An aspartate in a loop between two helices stands out at the binding site of this XRE family transcriptional regulator from Rhizobium. The starting nanobody holds it with two salt bridges, and the rest of the interface spreads over the surrounding loops and helices.

Target sequence: MDAKEIFGWNLRKARIAKGLTQEALALEADVDRAYLGRIERGKENVTINVIEMLSRKLDAPLDKLFQVPPKDEPKPLPLKAGRRPGKRV

Starting nanobody: QVQLQESGGGLVQAGGSLRLSCAASGITFRDSLLAWYRQTPGKQRERIAIISSSGGTFYVDSVKGRFTISRDDAKNTMYLQMNSLIPEDTAVYYCNLKDFPTGHIENFWGRGTQVTVSS

A model of the two together, with the target as the first chain:
Amino acid sequence: MDAKEIFGWNLRKARIAKGLTQEALALEADVDRAYLGRIERGKENVTINVIEMLSRKLDAPLDKLFQVPPKDEPKPLPLKAGRRPGKRV
Amino acid sequence: QVQLQESGGGLVQAGGSLRLSCAASGITFRDSLLAWYRQTPGKQRERIAIISSSGGTFYVDSVKGRFTISRDDAKNTMYLQMNSLIPEDTAVYYCNLKDFPTGHIENFWGRGTQVTVSS
Repeated sequence: MDAKEIFGWNLRKARIAKGLTQEALALEADVDRAYLGRIERGKENVTINVIEMLSRKLDAPLDKLFQVPPKDEPKPLPLKAGRRPGKRV
Repeated sequence: QVQLQESGGGLVQAGGSLRLSCAASGITFRDSLLAWYRQTPGKQRERIAIISSSGGTFYVDSVKGRFTISRDDAKNTMYLQMNSLIPEDTAVYYCNLKDFPTGHIENFWGRGTQVTVSS
């Protein structure tokens, strides 16, 4: 996994842990949902400022967002019950 | 060159309606985030309505239910329908486009259009 993939993986995990859909986080962060979707898939070379802003919106420390996931860690589950699920990649 | 051109502002009596338009040139609305902001003298610009490329919308409480943002990507134009206007809606209204090319965020502003609501 490269740095973009590590960040995208941990960002998705942190977002789901906060009970936020991609659309909800994107609106709070003042970014387009499709752009956030590409970030979470590791397809975007984001700036350090975008990384910090997302870290603050999720209350997710920067060091946690760059931890390499365990080799066999399953992809974070989508949100359920009480929220409309976002479109999955 | 990317340019955003607002239109449809003006003077209106309280309880009236206006429709603002923002036409873009030099860029196409694809995965762009579009927004309307407004500013009164001596205050910071306030984001009042957003529409995402997927059609999701958000409104601040002061305009929710009265204002409707929309986009027509084929015409490269976004709109703000403003109903039940009150004097507190008096402001300069700005259209905003954020685009997300690989590696950075680009942020574009219109020049603004004045809306004045008389009592």

Residues are numbered sequentially along each chain, not by an antibody scheme. That aspartate is the target's Asp30, paired with the binder's Arg47 and Lys98. The binder's Leu33 lies along target residues Asp30, Val31 and Asp32, while CDR2 reaches the target's Leu27 and CDR3 its Tyr35 and Val50.

All structures here are models, and every verdict on binding is a prediction drawn from the modeled interface, not a measurement. Each mutant is made from the incumbent, the best design so far, and compared with it.

## Mutant 1: F100H and H104N

With the CDR3 swaps F100H and H104N, predicted binding is stronger. His100 keeps the phenylalanine's contacts with the target's Val31, Asp32 and Tyr35, and trades a hydrogen bond to Arg38 for one to the Asp32 backbone. Its ring, being both flat and polar, plausibly suits this mixed surface. Asn104 meets the target's Thr47, where His104 had no steady partner. Elsewhere, the binder's Ile105 gains contact with Val31, and its Lys98 loses a hydrogen bond to the Asp30 backbone. Neither swap can be credited alone, and both carry forward in the new incumbent.

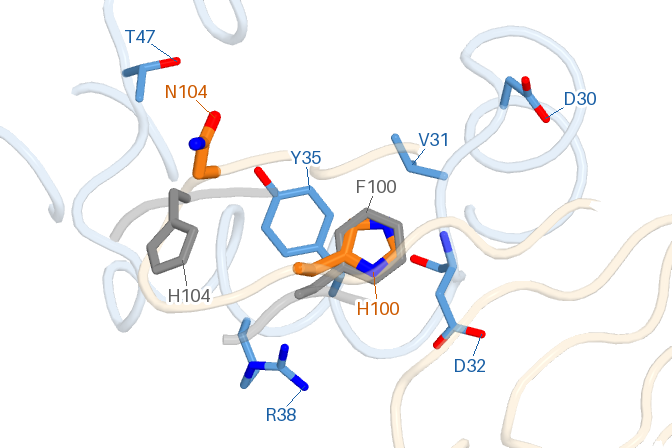
F100H and H104N near Asp32, Tyr35 and Thr47, with old side chains gray, new ones orange and target residues blue. These views use one predicted model apiece and draw its polar contacts as dashes; the description keeps to bonds found in a majority of the models.

## Mutant 2: L33D and G103L

Pairing L33D in CDR1 with G103L in CDR3 makes a far poorer predicted binder, with no reliable placement on the target. Aspartate at 33 would put a negative charge beside the target's Asp30 and Asp32. Leucine adds bulk where Gly103 uses its backbone to hydrogen bond with the target's Tyr35, Glu44 and Thr47. Either could be responsible.

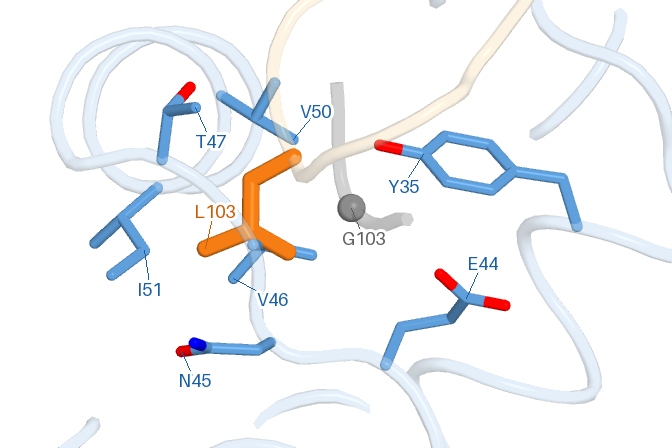
G103L laid onto the earlier pose, near the target's Tyr35, Glu44 and Thr47.

## Mutant 3: D31Y and G103A

Predicted affinity falls sharply with D31Y and G103A, and the model cannot settle on a complex. Tyrosine in CDR1 cannot reproduce Asp31's salt bridge to the target's Arg38. Even alanine's methyl group might disturb the close backbone approach at 103, but the two effects cannot be separated.

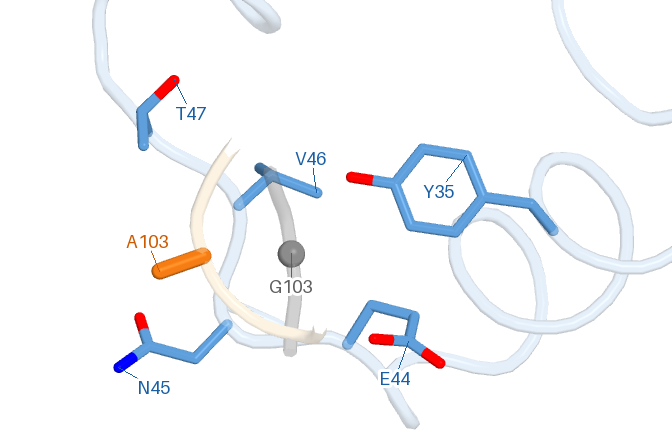
G103A beside the target's Tyr35, Glu44 and Thr47.

## Mutant 4: F58K

The CDR2 swap F58K underperforms in silico. Lys58 forms a salt bridge with the target's Glu28 but gives up the phenylalanine's contact with Leu27. The binder's Ile50 now touches Leu27 and its Ser52 bonds to Glu23, while its Arg47 loses a hydrogen bond to the Leu27 backbone and its Ile105 leaves Tyr35. The new polar contacts apparently do not repay the losses.

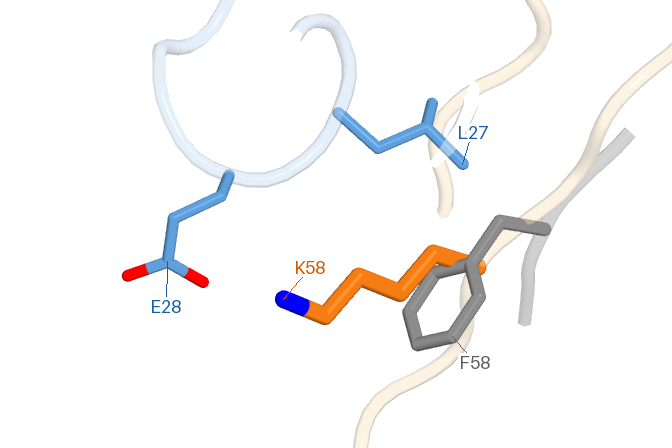
F58K beside the target's Leu27 and Glu28.

## Mutant 5: I105F

After I105F, predicted binding is much weaker. In the incumbent, Ile105 of CDR3 nestles against the target's Val31, Tyr35 and Val50, whereas the mutant has no dependable pose. Phenylalanine is also hydrophobic, so the likely trouble is fitting a larger, rigid ring into that space.

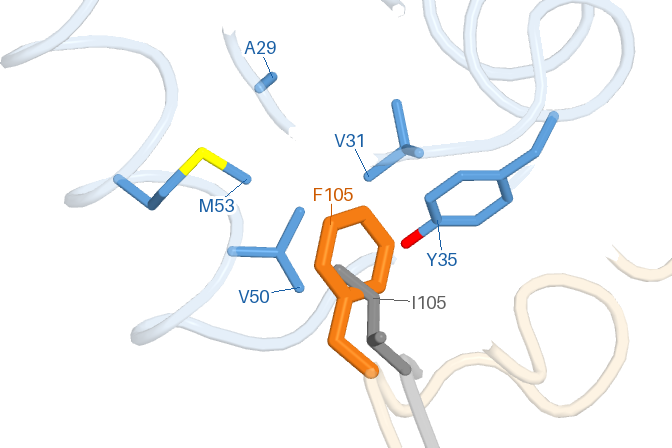
I105F laid onto the earlier pose, among the target's Val31, Tyr35 and Val50.

## Mutant 6: K98Y

K98Y is a much poorer predicted binder, and its position on the target is uncertain. Lys98 in CDR3 both rests against the target's Asp30 and pairs with its carboxylate. Tyrosine removes the positive charge and adds bulk, and either change could unsettle this part of the interface.

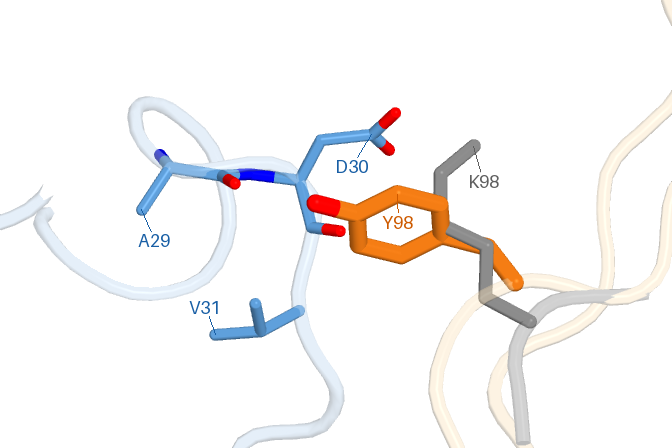
K98Y laid onto the earlier pose, beside the target's Asp30.

## Mutant 7: S54W

Predicted affinity drops steeply when CDR2 takes S54W. Ser54 only grazes the target's Arg33, so there seems little to lose, yet no convincing complex emerges. Tryptophan may be too large here, though the contacts do not establish a cause.

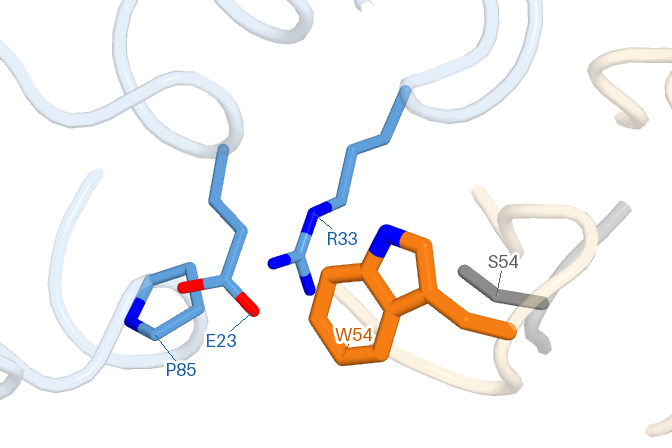
S54W with the target's Glu23, Arg33 and Pro85.

## Mutant 8: L33I and G103S

Together, L33I and G103S underperform by a wide margin in silico, leaving the binding mode unresolved. Both look mild. However, isoleucine branches closer to the backbone than leucine and may fit differently along the target's Asp30 to Asp32, while serine adds a side chain where Gly103 bonds directly to the target. The loss cannot be assigned to one swap.

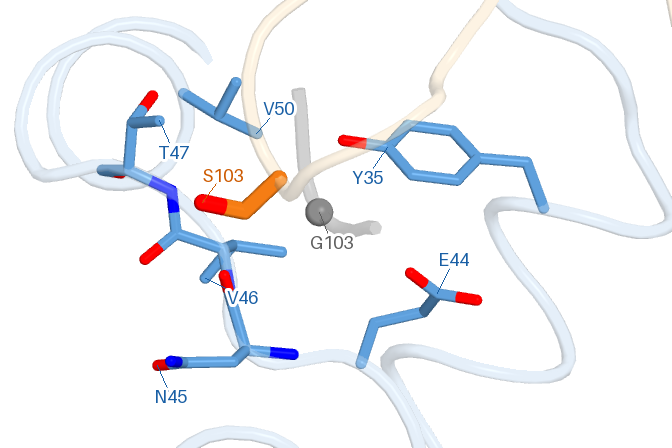
G103S laid onto the earlier pose, near the target's Tyr35, Glu44 and Thr47.

## Mutant 9: S53Y

With S53Y in CDR2, predicted binding is far weaker. Ser53 hydrogen bonds to the target's Asp32 through both its backbone and its side chain. Tyrosine also has a hydroxyl, but holds it much farther out, probably beyond where that bond can form. The model finds no trustworthy arrangement for this mutant.

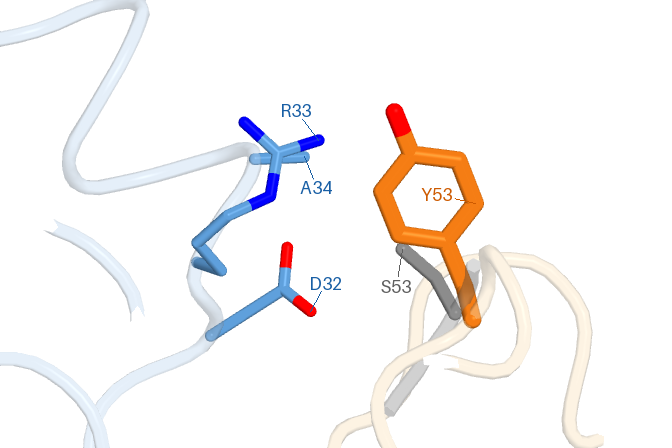
S53Y beside the target's Asp32, Arg33 and Ala34.

## Mutant 10: H100F and N104L

Combining H100F with N104L sends predicted affinity sharply down, with no well-defined docking. Phenylalanine cannot make His100's side-chain hydrogen bond to the target's Asp32 backbone, and leucine replaces a polar amide beside the target's Thr47. Since the starting design docks with Phe100, suspicion leans toward Leu104, though it is not tested alone.

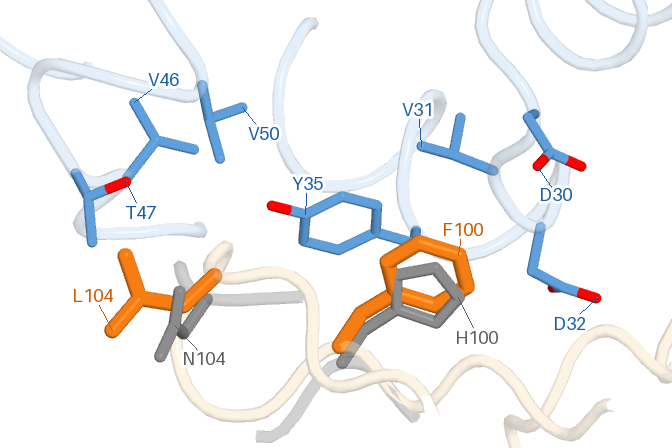
H100F and N104L laid onto the earlier pose, near the target's Asp32, Tyr35 and Thr47.

## Mutant 11: F58Y and N104H

The mutant carrying F58Y and N104H is a far poorer predicted binder. Tyr58 still touches the target's Leu27, and His104 still touches its Thr47. The partners are unchanged, so the contacts do not explain the drop.

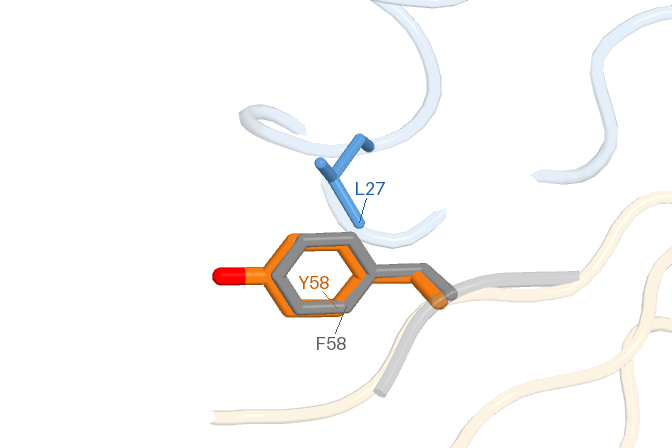
F58Y beside the target's Leu27.

## Mutant 12: F58R and N104H

For F58R with N104H, predicted binding is weaker. Arg58 stays against the target's Leu27 and adds a salt bridge to Glu28, while His104 keeps the Thr47 contact. The binder's Ile50 gains Leu27, but its Ile105 loses Tyr35. With His104 present in both mutants, arginine costs less than tyrosine at 58, perhaps because the salt bridge offers partial compensation.

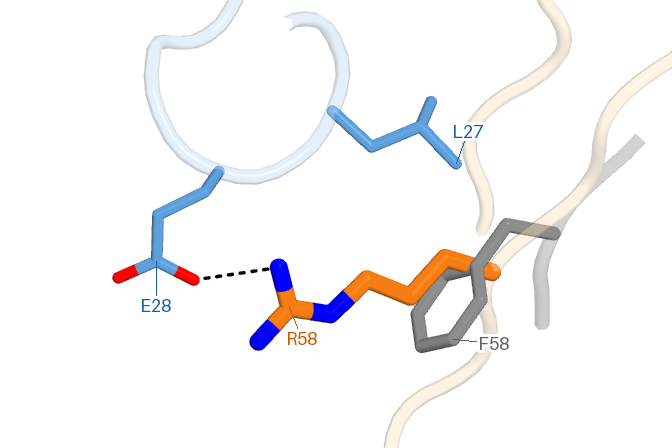
F58R beside the target's Leu27 and Glu28.

## Mutant 13: S54D and H100F

S54D and H100F leave predicted affinity about level. Asp54 turns a glancing contact with the target's Arg33 into a salt bridge. Phe100 retains contact with the target's Val31, Asp32 and Tyr35 but lacks the hydrogen bond, and the binder's Ile105 slips off Val31 and Tyr35. Gains and losses may cancel, and the incumbent stays.

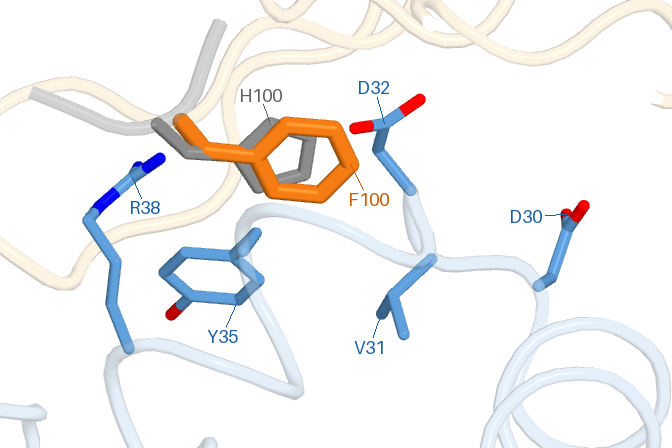
H100F among the target's Val31, Asp32, Tyr35 and Arg38.

## Mutant 14: G103Y

On its own, G103Y underperforms heavily in silico and yields no credible complex. This isolates position 103, showing that a large side chain there is enough for a steep predicted loss. The likely reason is that the backbone can no longer get close enough to bond with the target's Tyr35, Glu44 and Thr47.

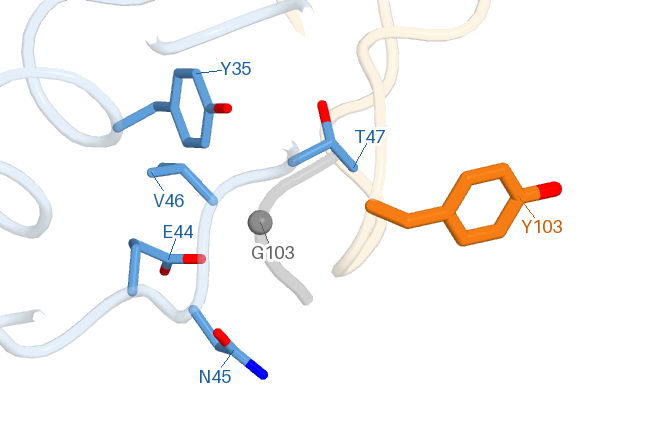
G103Y laid onto the earlier pose, near the target's Tyr35, Glu44 and Thr47.

## Mutant 15: S52F

The CDR2 swap S52F makes a far better predicted binder. Ser52 only brushes the target's Asp32, whereas Phe52 spreads across Glu23, Ala26, Leu27, Asp32 and Arg33, and the binder's Ile50 also gains contact with Leu27. The ring appears to fill unused space, lined by nonpolar residues and the carbon stems of charged ones. Phe52 joins His100 and Asn104 in the new incumbent.

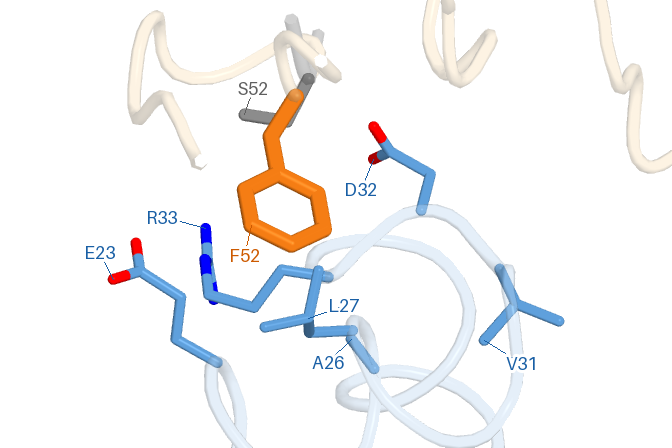
S52F among the target's Glu23, Ala26, Leu27, Asp32 and Arg33.

## Mutant 16: F52L and G103N

Predicted affinity falls a long way with F52L and G103N. Leu52 reaches only Glu23 and Leu27 of the target, and Asn103 merely skims its Asn45 and Thr47, without the glycine's hydrogen bonds. The binder's framework residues Tyr37 and Arg47 lose hydrogen bonds to Asp30 and the Leu27 backbone, respectively, and its Ile105 leaves Val31. Both swaps shed contacts, so both may contribute.

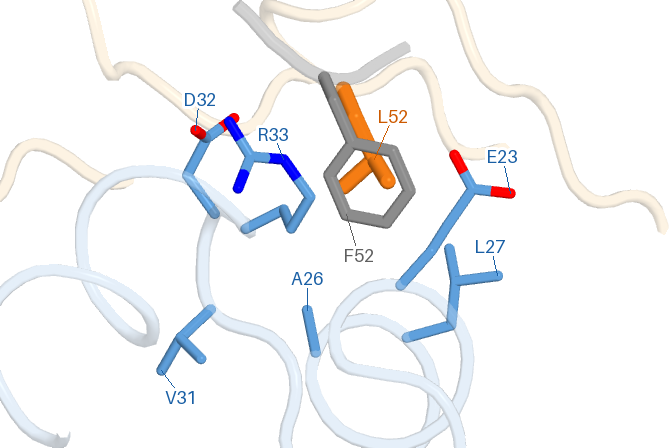
F52L among the target's Glu23, Ala26, Leu27, Asp32 and Arg33.

## Mutant 17: F58K

When F58K is made with Phe52 in place, predicted binding is much weaker. Lys58 now keeps contact with the target's Leu27 and pairs with Glu23, and the binder's Asn104 gains a hydrogen bond to Thr47. However, the binder's Tyr37 loses its bond to Asp30, and its His100 loses both Val31 and the Asp32 backbone bond. As before, a new salt bridge comes with losses elsewhere, suggesting that Phe58 helps seat the whole nanobody.

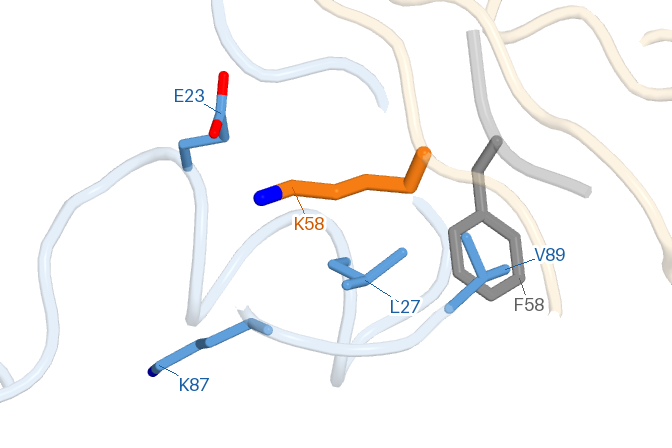
F58K with the target's Glu23, Leu27, Lys87 and Val89.

## What the target wants

The best design is mutant 15, which carries S52F, F100H and H104N and is a far better predicted binder than the start, with a confidently modeled interface.

Final nanobody: QVQLQESGGGLVQAGGSLRLSCAASGITFRDSLLAWYRQTPGKQRERIAIIFSSGGTFYVDSVKGRFTISRDDAKNTMYLQMNSLIPEDTAVYYCNLKDHPTGNIENFWGRGTQVTVSS

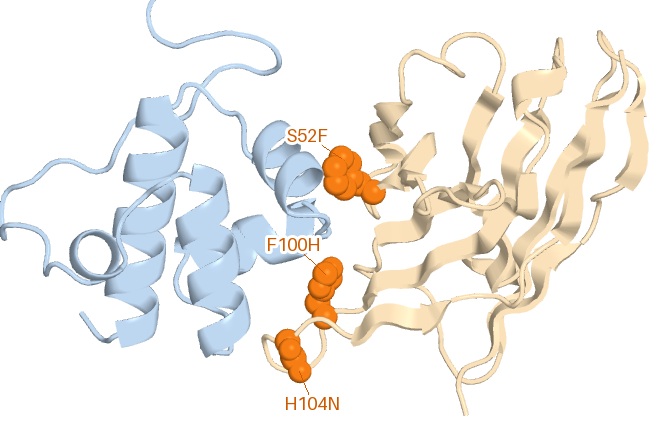
The whole final complex, with the target pale blue, the binder pale orange and side chains that differ from the start as orange spheres.

The predictions favor a binder that surrounds the target's Asp30 with positive charges at 47 and 98 and a hydrogen bond from Tyr37. Along the same target loop, they favor keeping Leu33 as nonpolar cover and a small hydroxyl at 53 for Asp32, with the binder's Asp31 facing Arg38 nearby. The clearest predicted gain comes from an aromatic ring at 52, which joins Ile50 and Phe58 around the target's Leu27.

In CDR3, the models prefer glycine at 103, whose backbone bonds to the target, and a compact aliphatic side chain at 105 against Val31 and Val50. Histidine at 100 and asparagine at 104 are supported as a pair.

The predictions argue against bulky aromatics at binder positions 53, 54, 98, 103 and 105, and against trading Phe58 for a salt bridge. Every mutant with a side chain at 103 fares far worse in silico, though only tyrosine is tested alone. Leu33 and Asp31 are changed only alongside that glycine, so the case for keeping them rests mainly on their modeled contacts.